# Mutational analysis of a minibinder against V-type ATP synthase subunit E

Target, V-type ATP synthase subunit E from Geobacteraceae (possibly a single domain): MGRRELLEALEREGLEAMAAITARGAAEEERLRSGAEERREELLHEHELQRELLCSDLKRTIMAGASRETSLIRLRAEHALSQRLHERARICLKQLHGGKGGRIFRALVAELPVLPWHTIRVAPGDAALASAHFPDATIIPDETVTGGVKAATADGSLTVDNTLETRLERIWPDLLPNLMAELRGRTS

Starting binder, 66 residues: MDEVEGLSDEELKRILFEAFAATTRPVIIRKPKGDEGEEEEEEVEESEDPEEGSELVAKEFEELAE

This is the structural model for those sequences.
């Protein structure tokens, strides 16, 4: 129980103290490593979610853009077809000129109100008929008139337009759908 | 013959002249009192009851539509 036993007790205490320090260091290392792994998993999960959202948004944007472009192409094609149909209709009206012995011209004149017309605008080919029907009026041959008559009073306060061009424009909103339906029935 | 291959000139004429035979009336344009009309022009559409002249126009276009 002398000096030797005291030295052995101190050495044992030193070894136990070192073992405790080492164990605490190992526990701290495991805690830090476990926390770092959790952080990394959180970041990887967040990145994957963010990537999925970005891909989903991009796909949606591309599909919306493609849909919009398709709609614009269709609308442009329908507009071009409408313009061609309108031009063909105008040509058909021009081909009426001189036919039927002036019956169409006289019918359109008969629709006019009975008034003291001062100025009568007609197609150049209808000028003779117009002069006969309106002997007191100024007859103006007008290259822009395909058929019918445009009449104005002396003070210009009243104008009546019974030209074929104006009638075409008035019926066109109702006529165009019927023409398009006829074409779709043949080309589909 | 035409660029719109599904619709011949005969078919177009029939549809067009049938529409012309329907209730279409002259456009009446009134200018306001004064030196000139900067105001909106007035248009008049008549009722479905045809006047004598409108019946004549309808008859002529019906004949053209065949």
């Amino acid at each position: 129980m002398g000096r030797r036993e005291l030295l052995e007790a101190l050495e044992r205490e030193g070894l136990e103290a070192m073992a405790a320090i080492t164990a605490r260091g190992a526990a701290e290392e495991e805690r830090l490593r476990s926390g770092a792994e959790e952080r990394r998993e959180e970041l990887l999960h967040e990145h994957e979610l963010q990537r999925e959202l970005l891909c989903s948004d991009l796909k949606r944007t591309i599909m919306a853009g493609a849909s919009r472009e398709t709609s614009l192409i269709r609308l442009r094609a329908e507009h071009a077809l409408s313009q061609r149909l309108h031009e063909r209709a105008r040509i058909c009206l021009k081909q009426l000129h001189g036919g039927k012995g002036g019956r169409i011209f006289r019918a359109l004149v008969a629709e006019l109100p009975v008034l003291p017309w001062h100025t009568i605008r007609v197609a150049p080919g209808d000028a003779a008929l117009a002069s006969a029907h309106f002997p007191d009026a100024t007859i103006i041959p007008d290259e822009t008139v395909t058929g019918g008559v445009k009449a104005a009073t002396a003070d210009g306060s009243l104008t009546v337009d019974n030209t074929l061009e104006t009638r075409l424009e008035r019926i066109w909103p109702d006529l165009l759908p019927n023409l398009m339906a006829e074409l779709r029935g043949r080309t589909s | 013959m035409d660029e719109v291959e599904g619709l011949s000139d005969e078919e177009l004429k029939r549809i067009l002249f049938e529409a012309f035979a329907a209730t279409t009336r002259p456009v009446i344009i009134r200018k306001p009192k004064g030196d000139e009309g900067e105001e909106e022009e007035e248009e008049v559409e008549e009722s479905e009851d045809p006047e004598e002249g409108s019946e004549l126009v309808a008859k002529e276009f019906e004949e053209l539509a065949e």

The site combined a largely hydrophobic helical surface, bordered by R88, R103, R167, R170 and R186, with an exposed strand around T159. The binder laid its first helix near L93 and L179, paired a strand with T159, and rested its second helix near I104. Residues numbered above 66 are the target's, and all others are the binder's.

All structures and binding outcomes were computed, not measured. Each candidate was built on the incumbent, the best design up to that point.

## The strand edge and peripheral positions

With V27I, K31H, G53F and L64I, binding was expected to decrease relative to the starting design. I27 kept the backbone hydrogen bond to target D161 but lost T166, while H31 added a hydrogen bond to T159. F53 packed against A107, L108 and R167, where glycine had made almost no contact, but V57 lost A107 and L108, suggesting that the ring displaced existing packing. I64 retained L96 and lost I104. No single mutation could be blamed.

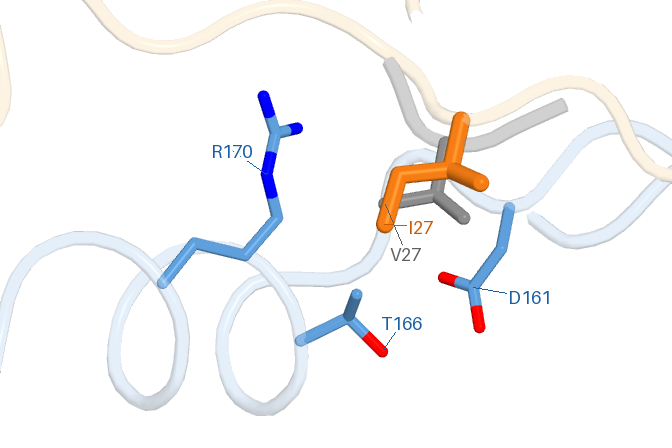
V27I near target D161, T166 and R170, with the old side chain in gray, the new one in orange and target residues in blue. The close-ups each come from a single predicted structure, whose polar contacts are dashed; the text counts only contacts that most of the models share.

With E5D and E46N in place, the binder appeared to match the incumbent in predicted binding. In the N-terminal loop, D5 packed on target L81 and formed a salt bridge with R88, whereas E5 had no stable contact. Strand position 46 stayed unengaged, and K13 lost its hydrogen bond to Q95. The starting design was retained.

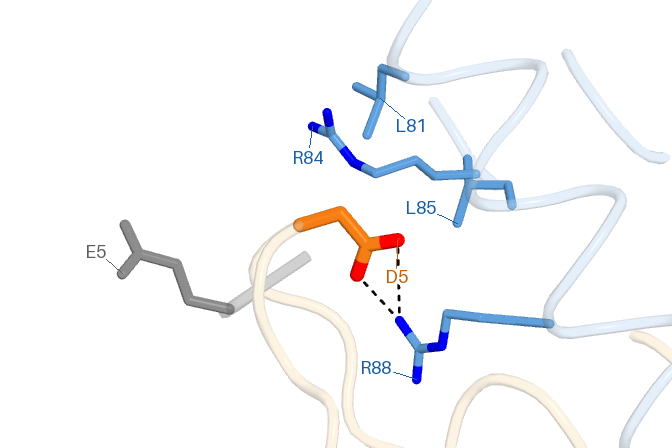
E5D near target L81, R84, L85 and R88, with the old binder overlaid on the new pose.

The candidate carrying E3H and E45Y was predicted to come out level with the incumbent. Loop position 3 made no lasting contact in either form. On the second strand, Y45 gave up the glutamate's salt bridge to target R170, while E63 gained one to K100. The R170 pairing therefore seemed dispensable, although the pair of mutations was not kept.

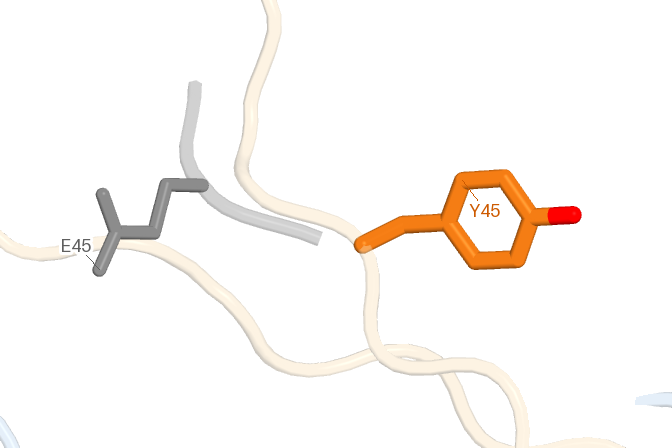
E45Y, with the old binder overlaid on the new pose and no target residue near enough to draw.

## The first helix and N-terminal loop

Once V4S, I15E, L56Y and F61L were introduced, expected binding fell far below the incumbent's. S4 gained contacts with target L85 and R88. E15 still packed on L179 but placed a negative charge beside E182, a likely source of repulsion. In the second helix, Y56 lost the leucine's packing on A107, and L61 lost the phenylalanine's faint contacts with L96, I104 and L164. Both repulsion and poorer packing may have contributed.

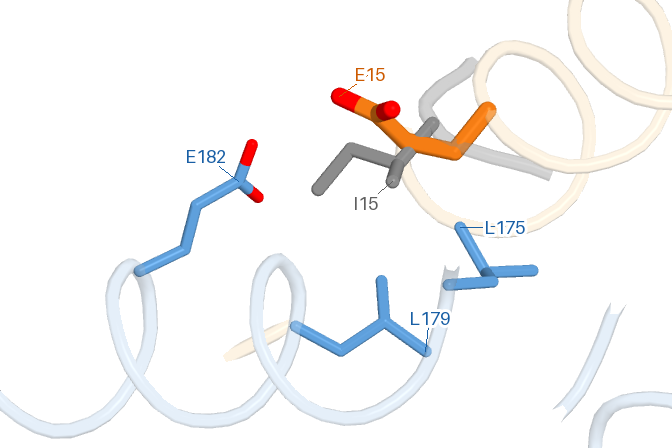
I15E near target L175, L179 and E182.

With E3D and L16D, the binder was predicted to underperform the incumbent by a wide margin, and it could not be placed reliably on the target. E3 had been unengaged, whereas L16 had packed against target A89 and L93. Burying a carboxylate on that hydrophobic surface would be costly, making L16D the likelier cause, though it was not tested alone.

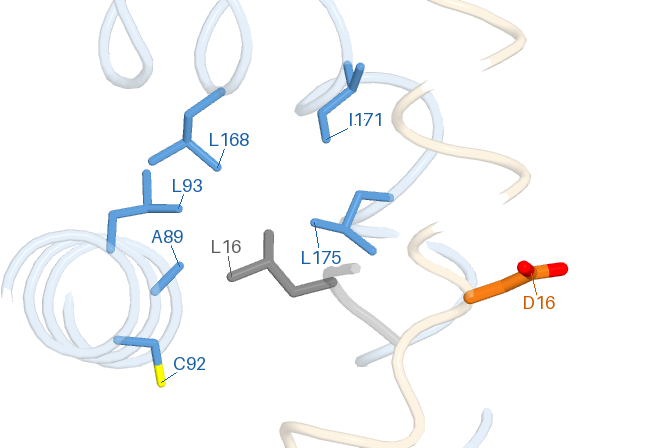
L16D overlaid on the earlier design's pose, near target A89, C92, L93, L168, I171 and L175.

The E5D and I15R candidate was expected to finish level with the incumbent, which remained unchanged. D5 again paired with target R88. R15 preserved packing on L179 and formed a salt bridge with E182, while L12 lost its L179 contact. Position 15 thus seemed to accept a long side chain whose charge complemented E182, without evident benefit.

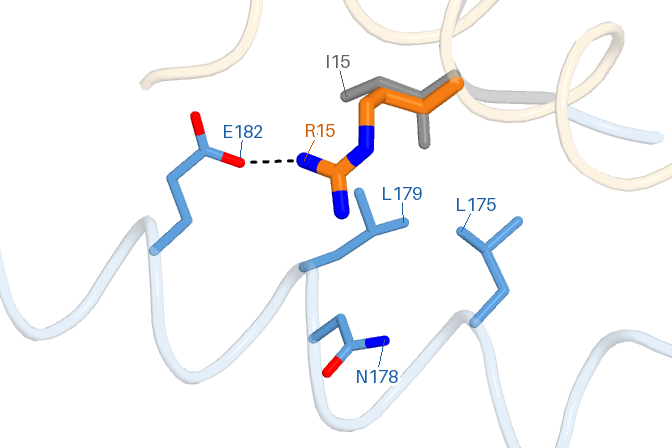
I15R near target L175, N178, L179 and E182.

For D2L and E43H, binding was expected to stay level with the incumbent. D2 had only grazed target R88, whereas L2 packed against L81 and R184. H43 lost the glutamate's marginal contact with R170. These peripheral loop contacts apparently counted for little, and neither mutation was retained.

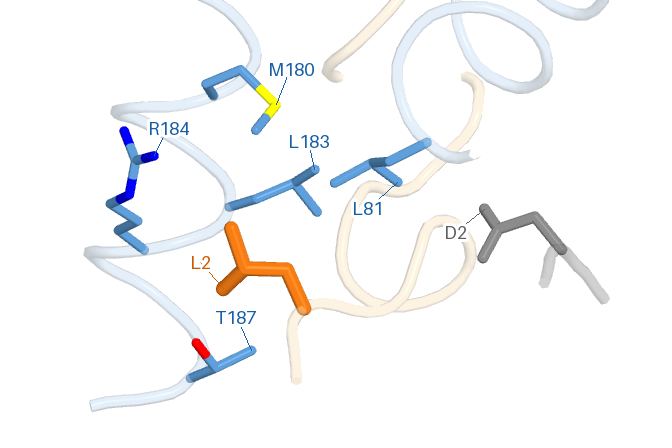
D2L near target L81, M180, L183, R184 and T187, with the old binder overlaid on the new pose.

## The central loop and flanking segments

With L7I and V27P in place, the binder was predicted to outbind the incumbent. I7 preserved the leucine's packing on target L183 and its backbone hydrogen bond to R88. P27, which has no amide hydrogen, lost the backbone pairing with D161 and made only faint contacts. The preceding loop engaged differently: T23 hydrogen-bonded to R167, the T24 backbone switched from R167 to R170, and R25 packed on E111. Proline may have favored this loop shape, but its effect was not separated from that of L7I. Both mutations were carried forward.

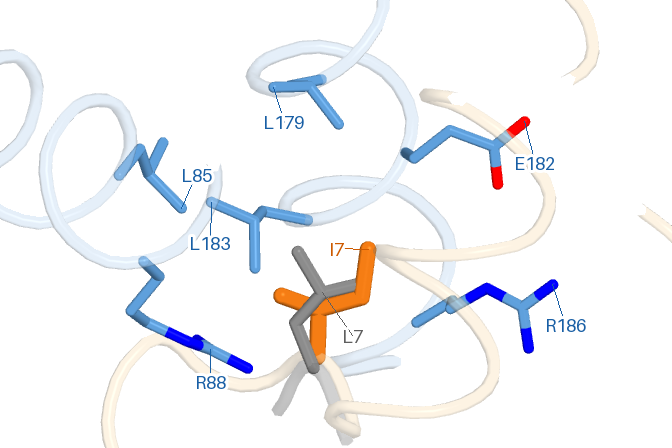
L7I near target L85, R88, L179, L183 and R186.

The F17L and R25Q candidate was predicted to come out behind this new incumbent. In the first helix, L17 still reached target L96, though with a smaller side chain. Q25 exchanged the arginine's packing on E111 for contacts with R167 and R170, and its backbone hydrogen bond moved from R170 to R167. T23 and T24 also lost their bonds to these arginines. Either the rearranged loop or reduced hydrophobic bulk could account for the decline.

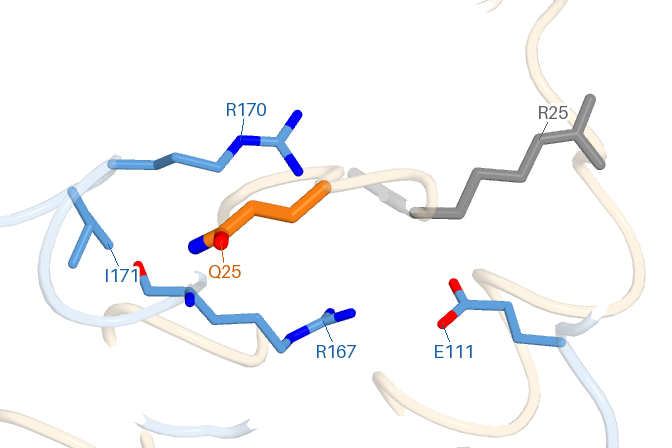
R25Q near target E111, R167, R170 and I171.

Once I29F and E48Y were considered, expected binding was about the same as the incumbent's. F29 maintained strand pairing with target T159, an interaction that relies on backbone atoms and can accommodate different side chains. Loop residue Y48 packed on P113, where glutamate had no steady contact. The incumbent was kept.

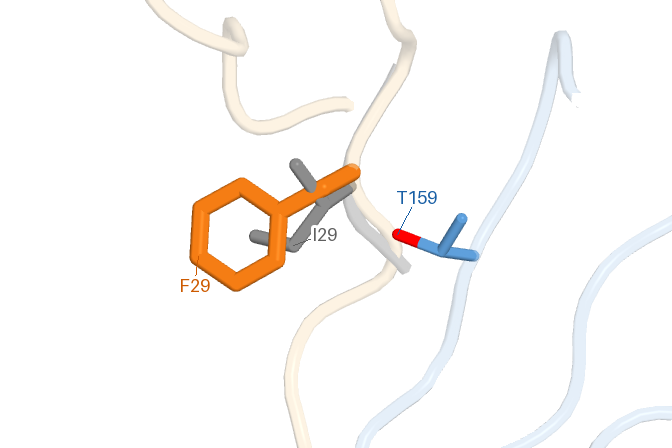
I29F beside target T159.

With E5D, T23Q, E48Y and P50N, the binder appeared to surpass the incumbent in predicted binding. E5 had by now paired with target R88, and D5 added a salt bridge to R84. Q23 kept the threonine's contacts with R167 and I171, and additionally reached the R167 backbone and packed on R170. Y48 packed on L112 and P113 and hydrogen-bonded to the E111 backbone. N50 bonded to the backbone of A110, E111 and L112, an area that proline had scarcely touched.

Side-chain amides suit exposed backbone because they both donate and accept hydrogen bonds. Since E5D and E48Y had appeared in level candidates, Q23 and N50 were plausible contributors, but the mutations may have acted together. All four were carried forward.

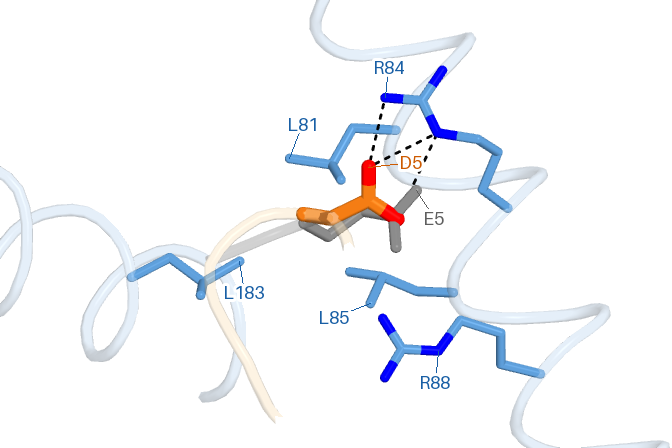
E5D near target L81, R84, L85 and R88.

## The helical faces and adjoining loops

The combination of V4P, F20R, P27K and F61S was predicted to fall far behind the incumbent, and it yielded no dependable binding geometry. V4 had contacted target R88, and P27 had lain loosely near the target strand. F20 had packed among L93, R167, L168 and I171, and F61 against L164. Replacing both rings with polar groups probably weakened the hydrophobic center, with R20 also bringing positive charge toward R167. The individual effects were unresolved.

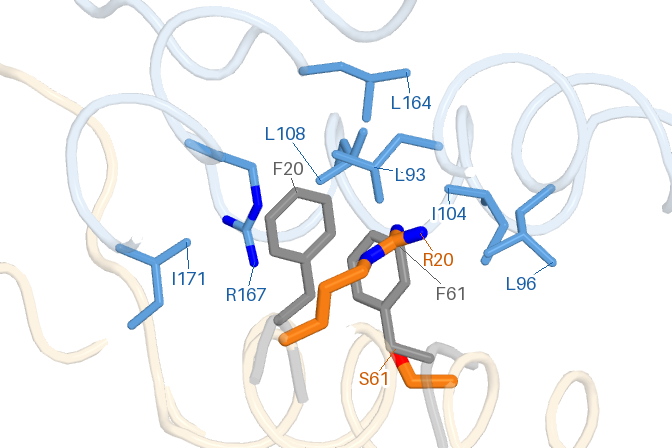
F20R and F61S near target L93, L96, I104, L108, L164, R167 and I171.

With R25M, P26E, F61S and E63Q, binding was expected to decrease sharply relative to the incumbent, and the modelled pose shifted. M25 packed on target E111, L112, V160 and N162 but lost the backbone bond to R170. E26 abandoned the proline's packing on V160, D161 and N162. S61 no longer reached L164, and Q63 lost the salt bridge to R103. Every candidate lacking F61 fared much worse, which suggested a role for that ring, although other mutations always accompanied its loss.

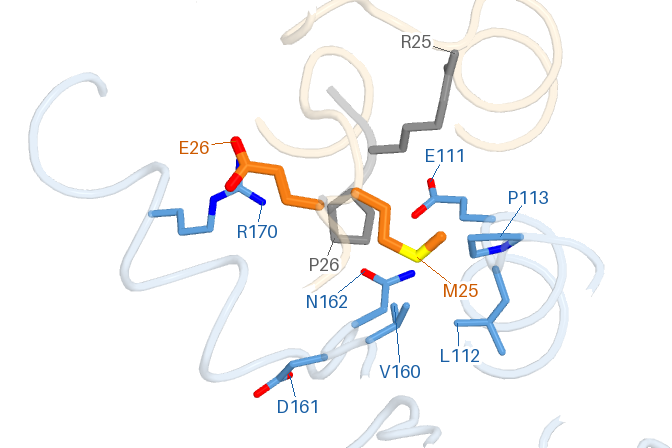
R25M and P26E near target E111, L112, V160, D161, N162 and R170.

With G6S and L64G in place, the binder was predicted to underperform the incumbent. Loop position 6 remained only lightly engaged near target L183 and R186. G64 lost the leucine's packing on I104 and scarcely reached L96, and glycine may also have loosened the helix end. The earlier L64I candidate had likewise lost I104, consistent with a preference for leucine here.

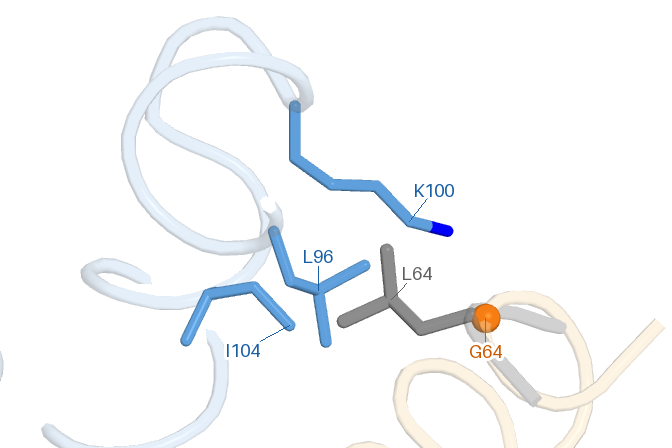
L64G near target L96, K100 and I104.

The I7E and R25W candidate was expected to come out far behind the incumbent. E7 lost both the packing on target L183 and the backbone bond to R88, while nearby V4 lost R88 and D5 lost L81. A charge in place of this hydrophobic anchor may have loosened the N-terminal loop. W25 still packed on E111 but, like Q25 and M25, lacked the backbone bond to R170, so either mutation could have contributed.

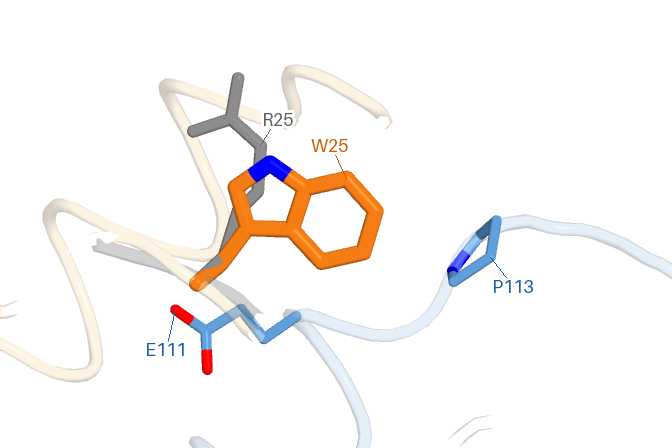
R25W near target E111 and P113.

## Interface requirements

The best design carried E5D, L7I, T23Q, V27P, E48Y and P50N. It was predicted to bind far better than the starting design, with a confidently modelled interface.

Final binder: MDEVDGISDEELKRILFEAFAAQTRPPIIRKPKGDEGEEEEEEVEESYDNEEGSELVAKEFEELAE

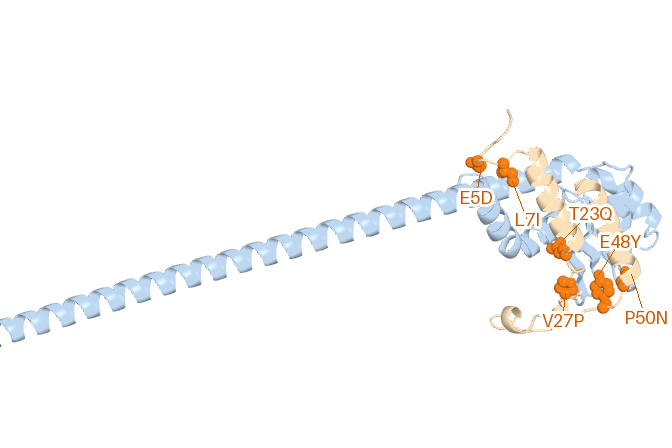
The final complex, with the target in pale blue, the binder in pale orange and side chains that differ from the start as orange spheres.

The predictions, all drawn from combined mutations, favored hydrophobic side chains along the target's helices. These were I7 against L183, L16 against A89, F17 against L96, F20 among L93, L168 and I171, F61 against L164, and L64 against L96 and I104.

Around this center, they favored a loop containing Q23, R25, P26 and P27 that presented hydrogen-bonding groups to R167 and R170. Y48 and N50 suited the target's A110–P113 segment, and backbone pairing with T159 accepted either isoleucine or phenylalanine at position 29. Acidic residues complemented R84, R88 and R103, although added peripheral contacts often left predicted binding unchanged.

The changes to avoid, on these predictions, were charges at positions 7, 16 and 20, an acid at position 15 beside E182, smaller side chains at 61 and 64, and replacement of R25.